# Tuning an antibody Fv against an oxidoreductase dimerisation domain

The binder covers a largely hydrophobic helical surface and its adjoining loops, with exposed backbone at the end of one helix and charged side chains along the rim. This surface belongs to a pyridine nucleotide-disulphide oxidoreductase dimerisation domain-containing protein from Actinomycetes. All structures and binding outcomes here come from computation, not measurement.

Target: MFTTPELGRVGLSETEALHAGYGIRIATMPVSAIPRARTVGQLDGAWKAVVERGTDRILGAALHGRGSSEVIAVIHMAMLGDVPYQQLRDAVITHPTMAEGLQLLFSDAFLAP

Starting Fv: VH: QVQLVQSGAEVKKPGSSVKVSCKASGGSLSEFFLSWVRQAPGQGLEWMGWILPILGIRNYAQKFQGRVIITADESSNTAYMELNSLKSEDTAVYYCAKISHIPGRDRSGGLDRYLAIWGQGTMVTVSS VL: DIVLTQTPLSLPVSLGDQASISCRSSQSLVRFDGNTYLHWYLQKPGQSPKLLIYKVSNRFSGVPDRFSGSGSGTDFTLKISRVEAEDLGVYFCSQVRDNLKYTFGAGTKLELK

Co-folded model of the target and the binder:
């Protein structure tokens, strides 16, 4: 009866990255910010990512919300390649909600300076 | 499980281009990193670059930047490596190879990163 | 760039001999995840390279027990306890610490004396 949003995690949490001595930037976005999610009424959850200063690579992510396991797999692949977040933000993905979400998560709106 | 089959041998003139194909079977090309490695006759292995088709992301070795173009066509499950402005030094066997990722026992990032599945190689000869 | 130096470049043996091949890296091959990404391949004439050992000491599926890898940081060794005819060929070490960028040693040719 109840919908339980998915949770996906890869890599380091914010706390773990700070303890390891990384300079970091944090991206945090509610799922309700994604236009496609609003259109289909799937508003629960939030996405968080940890970006390393200097390299711009993704050190970790925690995604809560419907479809998060698919998105986390995409983020994980980008992390494996040590690509800067901009390449993931600008990636052409056939999954429109995923593409919109990743573009927004790593935008100036949600990725803190 | 995944198999990689490459296009046949080619003979090219200096200044021309070659485009080698690598067709995947037993799995979707879009779901893994595909690397290109070459080997000149009697010499060692030289990494050229990789593509991750699902994200459209590429990485090239600096030596080949500006001359190599790696692409993938999801509909034919085929990757391509194009090398431009060929020289005699580009005479080599060109391999595609799948980069291992996400073994079943470690989802937190225990990627092994080895090249276990290789195509059969494509001999490219550049001569005048 | 990370440079791998293999010694010797040629290793003549009799069948049944022990063989030892060294690979030395210009930089530590330990990645920030704690793993050491040094691999060994065997290439027989006219064939594609085949994986033998991954992450220093792990034998790939189907690789006989007579192959063992060891080392840490920058110094690595591949040992063959009793060389068989099928072991002849060129051995390469390879590193892939960052960006999925591979470099290879120049190779060691294991050949009959």
């Amino acid at each position: 009866m109840f919908t339980t949003p998915e949770l996906g995690r890869v890599g380091l949490s914010e706390t773990e990255a700070l303890h390891a001595g990384y300079g970091i930037r944090i991206a945090t976005m509610p799922v309700s910010a994604i236009p496609r999610a609003r259109t289909v009424g799937q508003l629960d959850g939030a996405w968080k990512a940890v970006v390393e200063r200097g390299t711009d690579r993704i050190l970790g992510a925690a995604l809560h919300g419907r479809g998060s396991s698919e998105v986390i797999a995409v983020i994980h692949m980008a992390m494996l390649g040590d690509v800067p977040y901009q390449q993931l933000r600008d990636a052409v993905i056939t999954h429109p909600t995923m593409a919109e979400g990743l573009q927004l998560l790593f935008s100036d709106a949600f990725l803190a300076p | 499980q995944v198999q990689l089959v490459q296009s046949g041998a080619e003979v090219k003139k200096p200044g021309s281009s070659v485009k080698v194909s690598c067709k995947a079977s037993g799995g979707s090309l879009s779901e893994f990193f595909l690397s290109w490695v070459r080997q000149a006759p009697g010499q060692g292995l030289e990494w050229m670059g990789w593509i991750l088709p699902i994200l459209g992301i590429r990485n090239y070795a600096q030596k080949f930047q500006g001359r190599v173009i790696i692409t993938a066509d999801e509909s034919s499950n085929t990757a391509y490596m194009e090398l431009n402005s060929l020289k005699s030094e580009d005479t080599a066997v060109y391999y595609c190879a799948k980069i291992s990722h996400i073994p079943g026992r470690d989802r937190s990032g225990g990627l092994d990163r080895y090249l276990a599945i290789w195509g059969q190689g494509t001999m490219v000869t550049v001569s005048s | 760039d990370i440079v791998l130096t293999q010694t010797p470049l040629s290793l003549p043996v009799s069948l049944g001999d022990q063989a030892s091949i060294s690979c030395r890296s210009s930089q530590s091959l330990v990645r920030f995840d704690g793993n050491t990404y040094l691999h060994w391949y065997l290439q027989k004439p006219g064939q594609s390279p085949k994986l033998l050992i991954y992450k220093v000491s792990n034998r790939f599926s189907g690789v006989p027990d007579r192959f063992s890898g060891s080392g840490s940081g920058t110094d690595f060794t591949l040992k063959i306890s009793r060389v068989e005819a099928e072991d002849l060929g060129v051995y390469f070490c390879s590193q892939v610490r960052d960006n999925l960028k591979y470099t290879f040693g120049a190779g060691t040719k294991l050949e009959l004396k």

H: and L: mark the binder's heavy and light chains, and unprefixed residues belong to the target. Numbering is sequential along each chain.

At the start, CDR-H2 lies across V74, M77, A78, V83, L88 and I93. Both chains meet around L80 and G81, and the light chain extends to R57 and D82. Each mutant is built from and compared with the reference, the best design so far, beginning with this Fv.

## 1. H:P103E/L:K101P

H:P103 in CDR-H3 and L:K101 in CDR-L3 have no stable contact with the target. The mutant is predicted to bind worse and is dropped.

It cannot be placed reliably on the target, and contacts do not explain why. Removing one proline and adding another may alter the shapes of both loops.

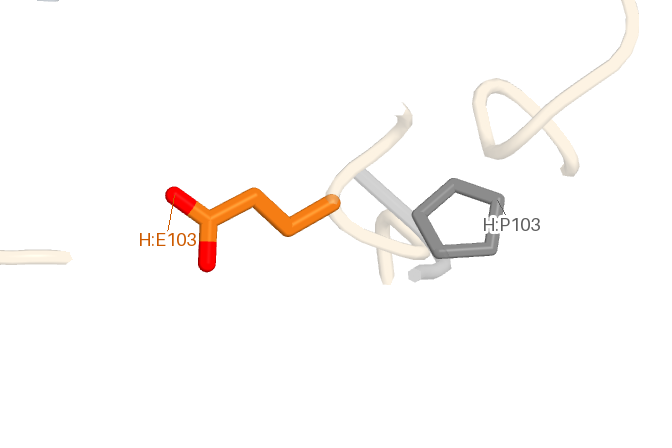
H:P103E overlaid on the reference pose, with the old side chain gray and the new one orange; target residues, blue in these close-ups, are too distant to appear. Throughout, dashed lines are the polar contacts of just the one model drawn; the text counts only contacts that most of the models share.

## 2. H:E31F/H:F33Y/L:F32K

In CDR-H1, H:E31 only grazes M77, while H:F33 rests against L80 and G81. L:F32 in CDR-L1 leans on R57. Computed binding goes up, making this the new reference.

H:F31 now lies against V74. H:Y33 hydrogen-bonds to the backbone of M77 and G81 while touching M77 and L80, and L:K32 forms a salt bridge with E52. These gains apparently outweigh losing the H:L55 contact with A78 and one L:N99 hydrogen bond to D82. Each mutation makes chemical sense: a greasy ring meets valine, a hydroxyl meets exposed backbone, and a cation meets an acid. Their contributions cannot be separated.

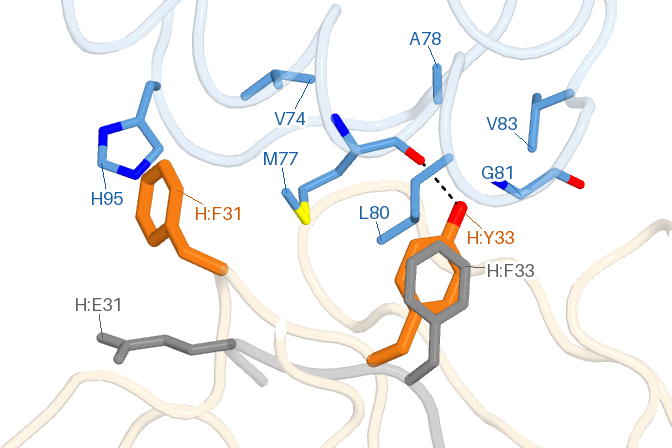
H:F33Y and H:E31F with target residues including V74, M77, L80 and G81.

## 3. H:G104F/H:S108P

Both sites are in CDR-H3, where H:G104 makes no lasting contact and H:S108 brushes L12. The modelled interface deteriorates, so the reference stays.

H:F104 reaches R9 and V10, but H:P108 has no steady partner and the salt bridge between H:R107 and E16 disappears. Replacing glycine and introducing proline both restrict the backbone, which may cost more than the new contacts provide.

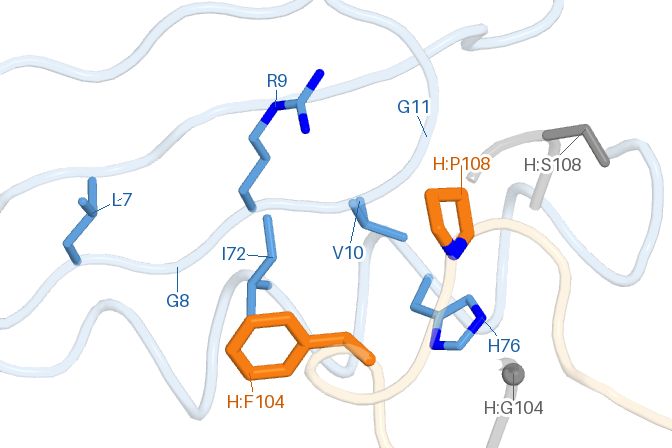
H:G104F and H:S108P near R9, V10 and H76, with the old binder overlaid on the new pose.

## 4. H:H101F/H:S108P

H:H101 in CDR-H3 sits against H76 and M77, and H:S108 lightly touches L12. This pair is predicted to diminish binding and is not kept.

H:F101 contacts L80 instead, giving up the histidine's partners. Once again H:P108 makes no stable contact and H:R107 loses E16. That repetition casts suspicion on the proline, although it is never tested alone.

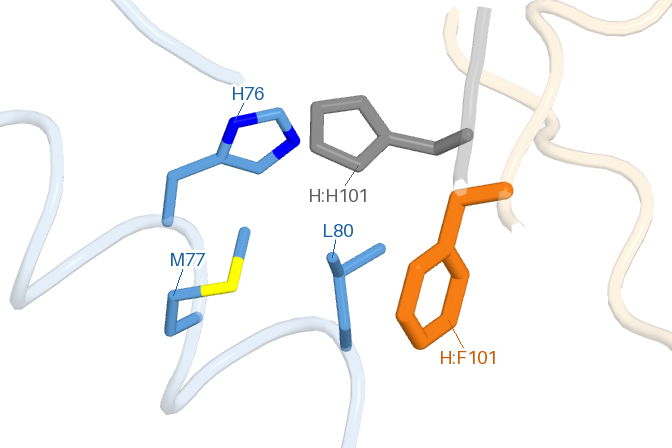
H:H101F beside H76, M77 and L80.

## 5. H:Y33W/H:I99W

H:Y33 hydrogen-bonds to the M77 and G81 backbone and touches M77 and L80. H:I99 in CDR-H3 has no regular target contact. Computed binding drops sharply, and the reference stands.

No dependable pose emerges. Tryptophan lacks the tyrosine hydroxyl, and two bulky rings may crowd the loops, but either mutation could be responsible.

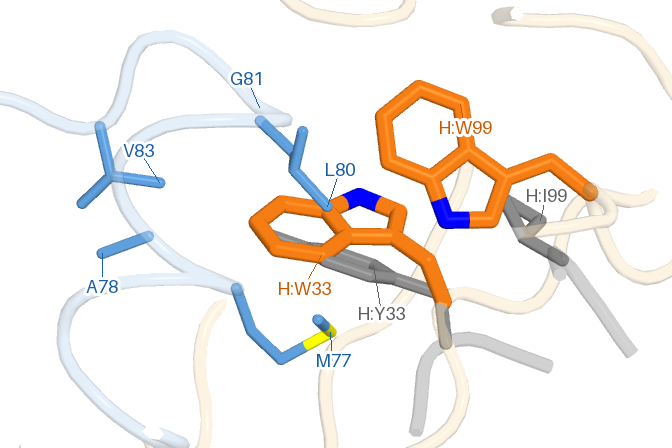
H:Y33W and H:I99W with M77, A78, L80, G81 and V83.

## 6. L:K32R/L:D98M

L:K32 pairs with E52, while L:D98 in CDR-L3 sits close to the similarly charged D82. The modelled interface improves, and both mutations carry forward.

L:R32 trades the salt bridge for a hydrogen bond to the G21 backbone and contact with Y22. L:M98 only skims R57 and D82, and H:L55 loses I93. Relief of acid–acid repulsion is a plausible benefit, as is the fit of arginine's flat, hydrogen-bonding head against the target loop.

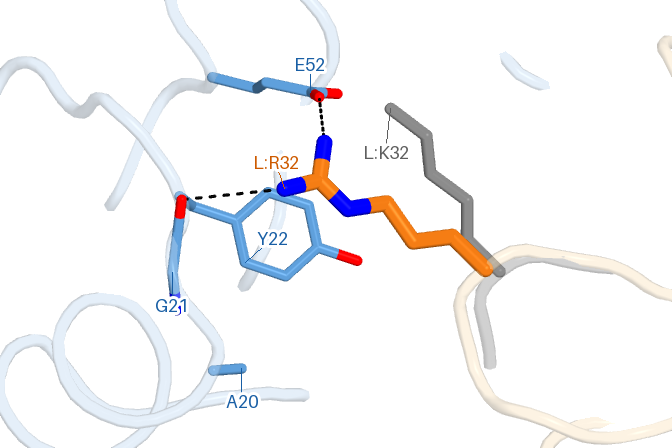
L:K32R with A20, G21, Y22 and E52.

## 7. H:Y33W/L:R31K

H:Y33 binds the backbone of M77 and G81, and L:R31 in CDR-L1 forms a salt bridge with D82. The mutant is predicted to bind far worse and is discarded.

L:K31 preserves the salt bridge. H:W33 touches M77, L80, G81 and V83, but keeps only the M77 hydrogen bond. H:I54 loses V74, while H:F31 gains A73 and H:R107 gains L12. Together with mutant 5, this suggests that tryptophan fits poorly despite its broader contact, though the lysine may contribute.

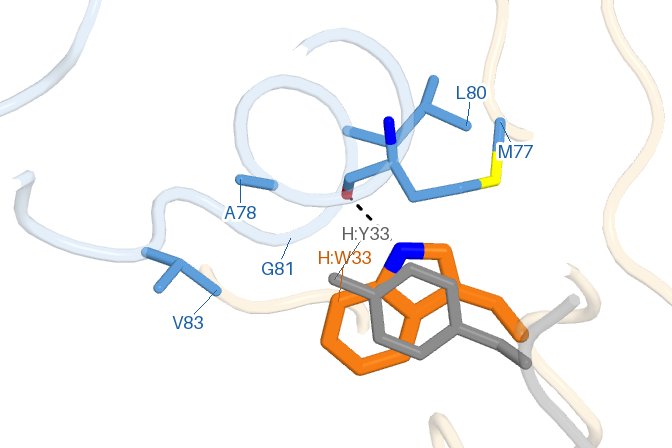
H:Y33W among M77, A78, L80, G81 and V83.

## 8. H:F32I/H:L55G

H:F32 in CDR-H1 has only a glancing contact with M77, whereas H:L55 in CDR-H2 nestles against V74 and L88. The combination is predicted to be severely damaging, leaving the reference unchanged.

The binder has no reliable placement. The likelier cause is H:L55G, which strips a side chain from the hydrophobic patch and loosens the loop, but H:F32I cannot be excluded.

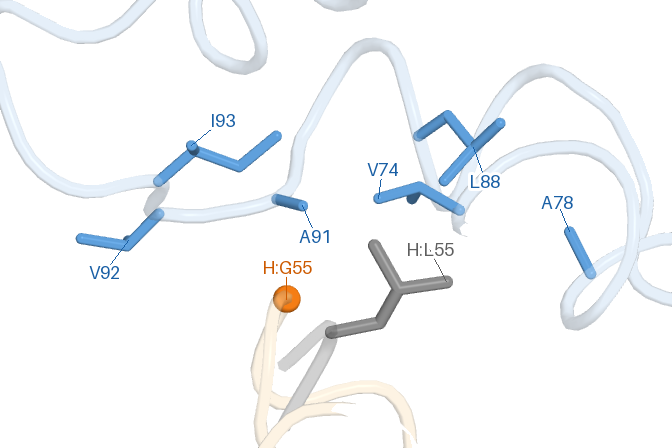
H:L55G facing V74, A78, L88, A91, V92 and I93.

## 9. L:R32M/L:M98Q

L:R32 hydrogen-bonds to the G21 backbone and lies against Y22, while L:M98 grazes R57 and D82. Computed binding goes down, and neither mutation is retained.

L:M32 keeps Y22 but cannot donate the side-chain hydrogen bond, and L:Q98 just brushes D82. Elsewhere, L:R31 approaches the positive R57, and both H:F31 and H:I54 lose V74. These changes probably outweigh the contacts gained by H:L55 with I93 and H:H101 with M77.

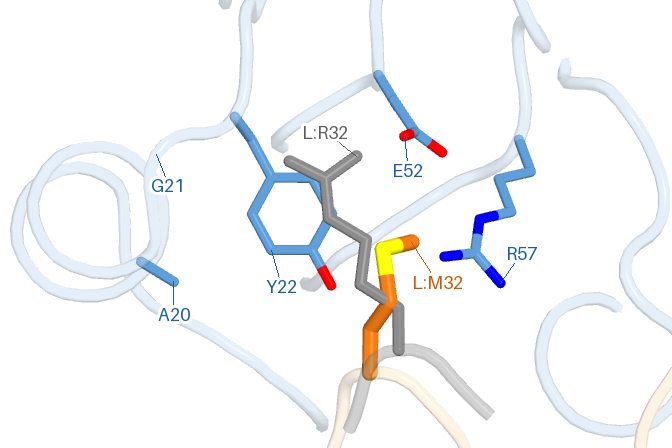
L:R32M with A20, G21, Y22, E52 and R57.

## 10. H:F32G/H:L111V

H:F32 makes slight contact with M77, and H:L111 in CDR-H3 rests on H76 and L80. These mutations are predicted to boost binding, and the mutant becomes the reference.

H:G32 still skims M77, while H:V111 keeps only L80. The gains lie elsewhere: H:Y33 settles against G81, and H:L55 reaches A91 and I93. Trimming bulk may let neighbouring loops seat more closely, although neither mutation can be credited alone.

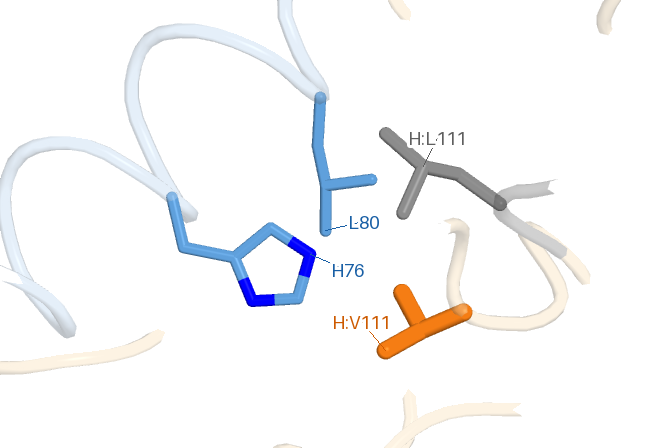
H:L111V next to H76 and L80.

## 11. H:F31M/H:I102V/L:L100K

H:F31 covers V74, H:I102 in CDR-H3 has no steady partner, and L:L100 in CDR-L3 lies against L80 and G81. The modelled interface deteriorates badly, so the reference is kept.

No pose can be trusted. Putting a charged lysine against L80 is a likely liability, and losing the ring beside V74 may add to it.

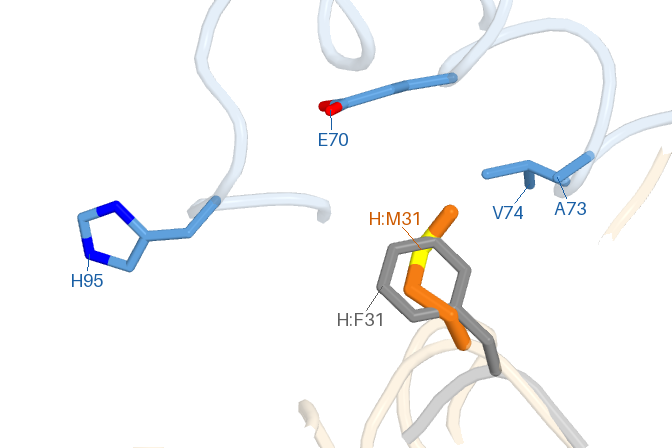
H:F31M near E70, A73, V74 and H95.

## 12. H:Y33Q/H:I57G

H:Y33 both touches and hydrogen-bonds to M77 and G81. H:I57 in CDR-H2 contacts V83 and Q87. Predicted binding falls steeply, and the mutant is set aside.

Its position on the target is uncertain. Glutamine can form hydrogen bonds but lacks tyrosine's rigid ring, and glycine leaves nothing to cover V83, so both changes plausibly hurt.

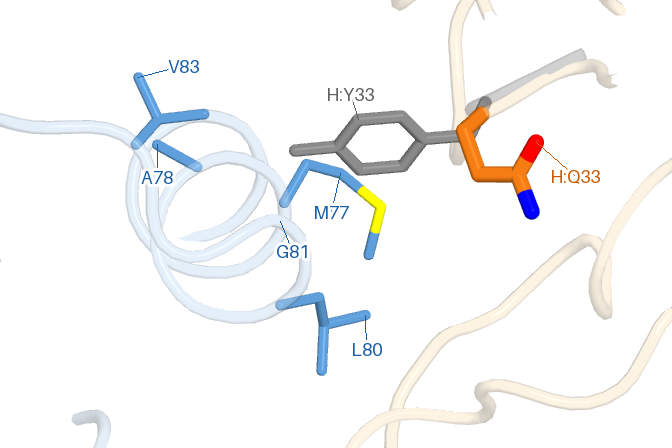
H:Y33Q overlaid on the reference pose, with M77, A78, L80, G81 and V83.

## 13. H:I102L/H:R105Q

Neither H:I102 nor H:R105, both in CDR-H3, engages the target consistently. The pair is predicted to be tolerated, with binding about the same, and the reference stays.

The replacements make no stable contacts either. H:R107 gains contact with R9 and a salt bridge with E16, suggesting that these peripheral interactions add little by themselves.

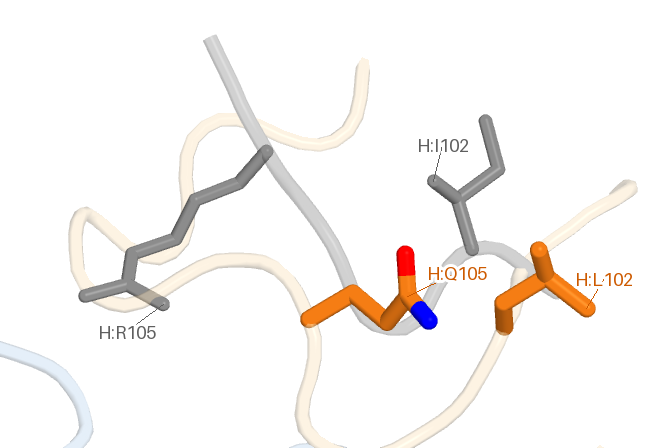
H:R105Q and H:I102L with the old binder overlaid on the new pose; no target residue is near enough to show.

## 14. H:I57F/L:L100F

H:I57 lies against V83 and Q87, and L:L100 against L80 and G81. With both enlarged, the mutant is predicted to bind much worse and is rejected.

Both rings keep the old partners. H:F57 also reaches A91, which H:L55 loses, while H:F31 gains A73 and L:R32 pairs with E52. The contacts do not explain so large a drop; the rings may simply be too bulky.

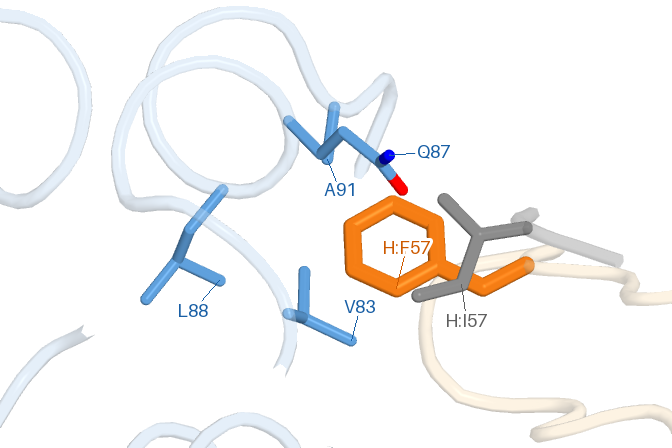
H:I57F with V83, Q87, L88 and A91.

## The final design and what the target favors

Mutant 10 is the overall best, with a confidently modelled interface and far better predicted binding than the start. It carries H:E31F/H:F32G/H:F33Y/H:L111V/L:F32R/L:D98M.

Final Fv: VH: QVQLVQSGAEVKKPGSSVKVSCKASGGSLSFGYLSWVRQAPGQGLEWMGWILPILGIRNYAQKFQGRVIITADESSNTAYMELNSLKSEDTAVYYCAKISHIPGRDRSGGVDRYLAIWGQGTMVTVSS VL: DIVLTQTPLSLPVSLGDQASISCRSSQSLVRRDGNTYLHWYLQKPGQSPKLLIYKVSNRFSGVPDRFSGSGSGTDFTLKISRVEAEDLGVYFCSQVRMNLKYTFGAGTKLELK

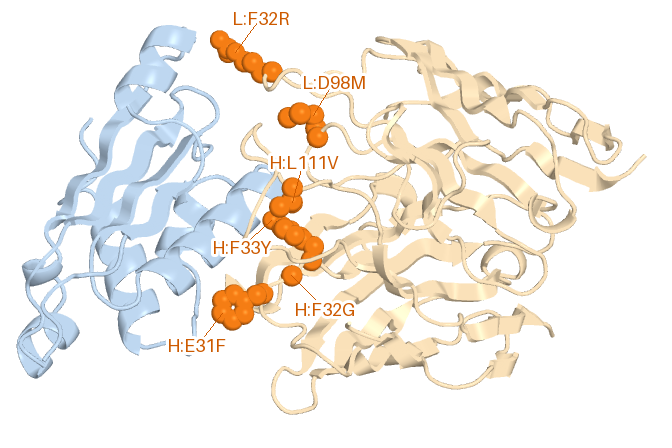
The final complex, with the target pale blue, the binder pale orange and side chains that differ from the start as orange spheres.

The predictions favor close hydrophobic coverage: H:F31 and H:I54 on V74, H:L52 and H:H101 on M77, and H:L55 among V74, L88, A91 and I93. Modest aliphatic side chains suit H:I57 beside V83, and H:V111 and L:L100 beside L80.

They also favor hydrogen bonds to exposed backbone, from H:Y33 to M77 and G81, H:R113 to L80, and L:N99 to D82. At the rim, L:R31 supplies a positive charge for D82, with neutral L:M98 nearby. L:R32 lies against Y22 and bonds to the adjacent backbone, at A20 in the final model.

Because mutations always come in groups, the cautions are inferences. The predictions argue against replacing H:Y33, placing glycine at H:L55 or H:I57, enlarging H:I57 and L:L100 together, and introducing proline at H:S108. They also discourage an acid beside D82 or a lysine in place of L:L100.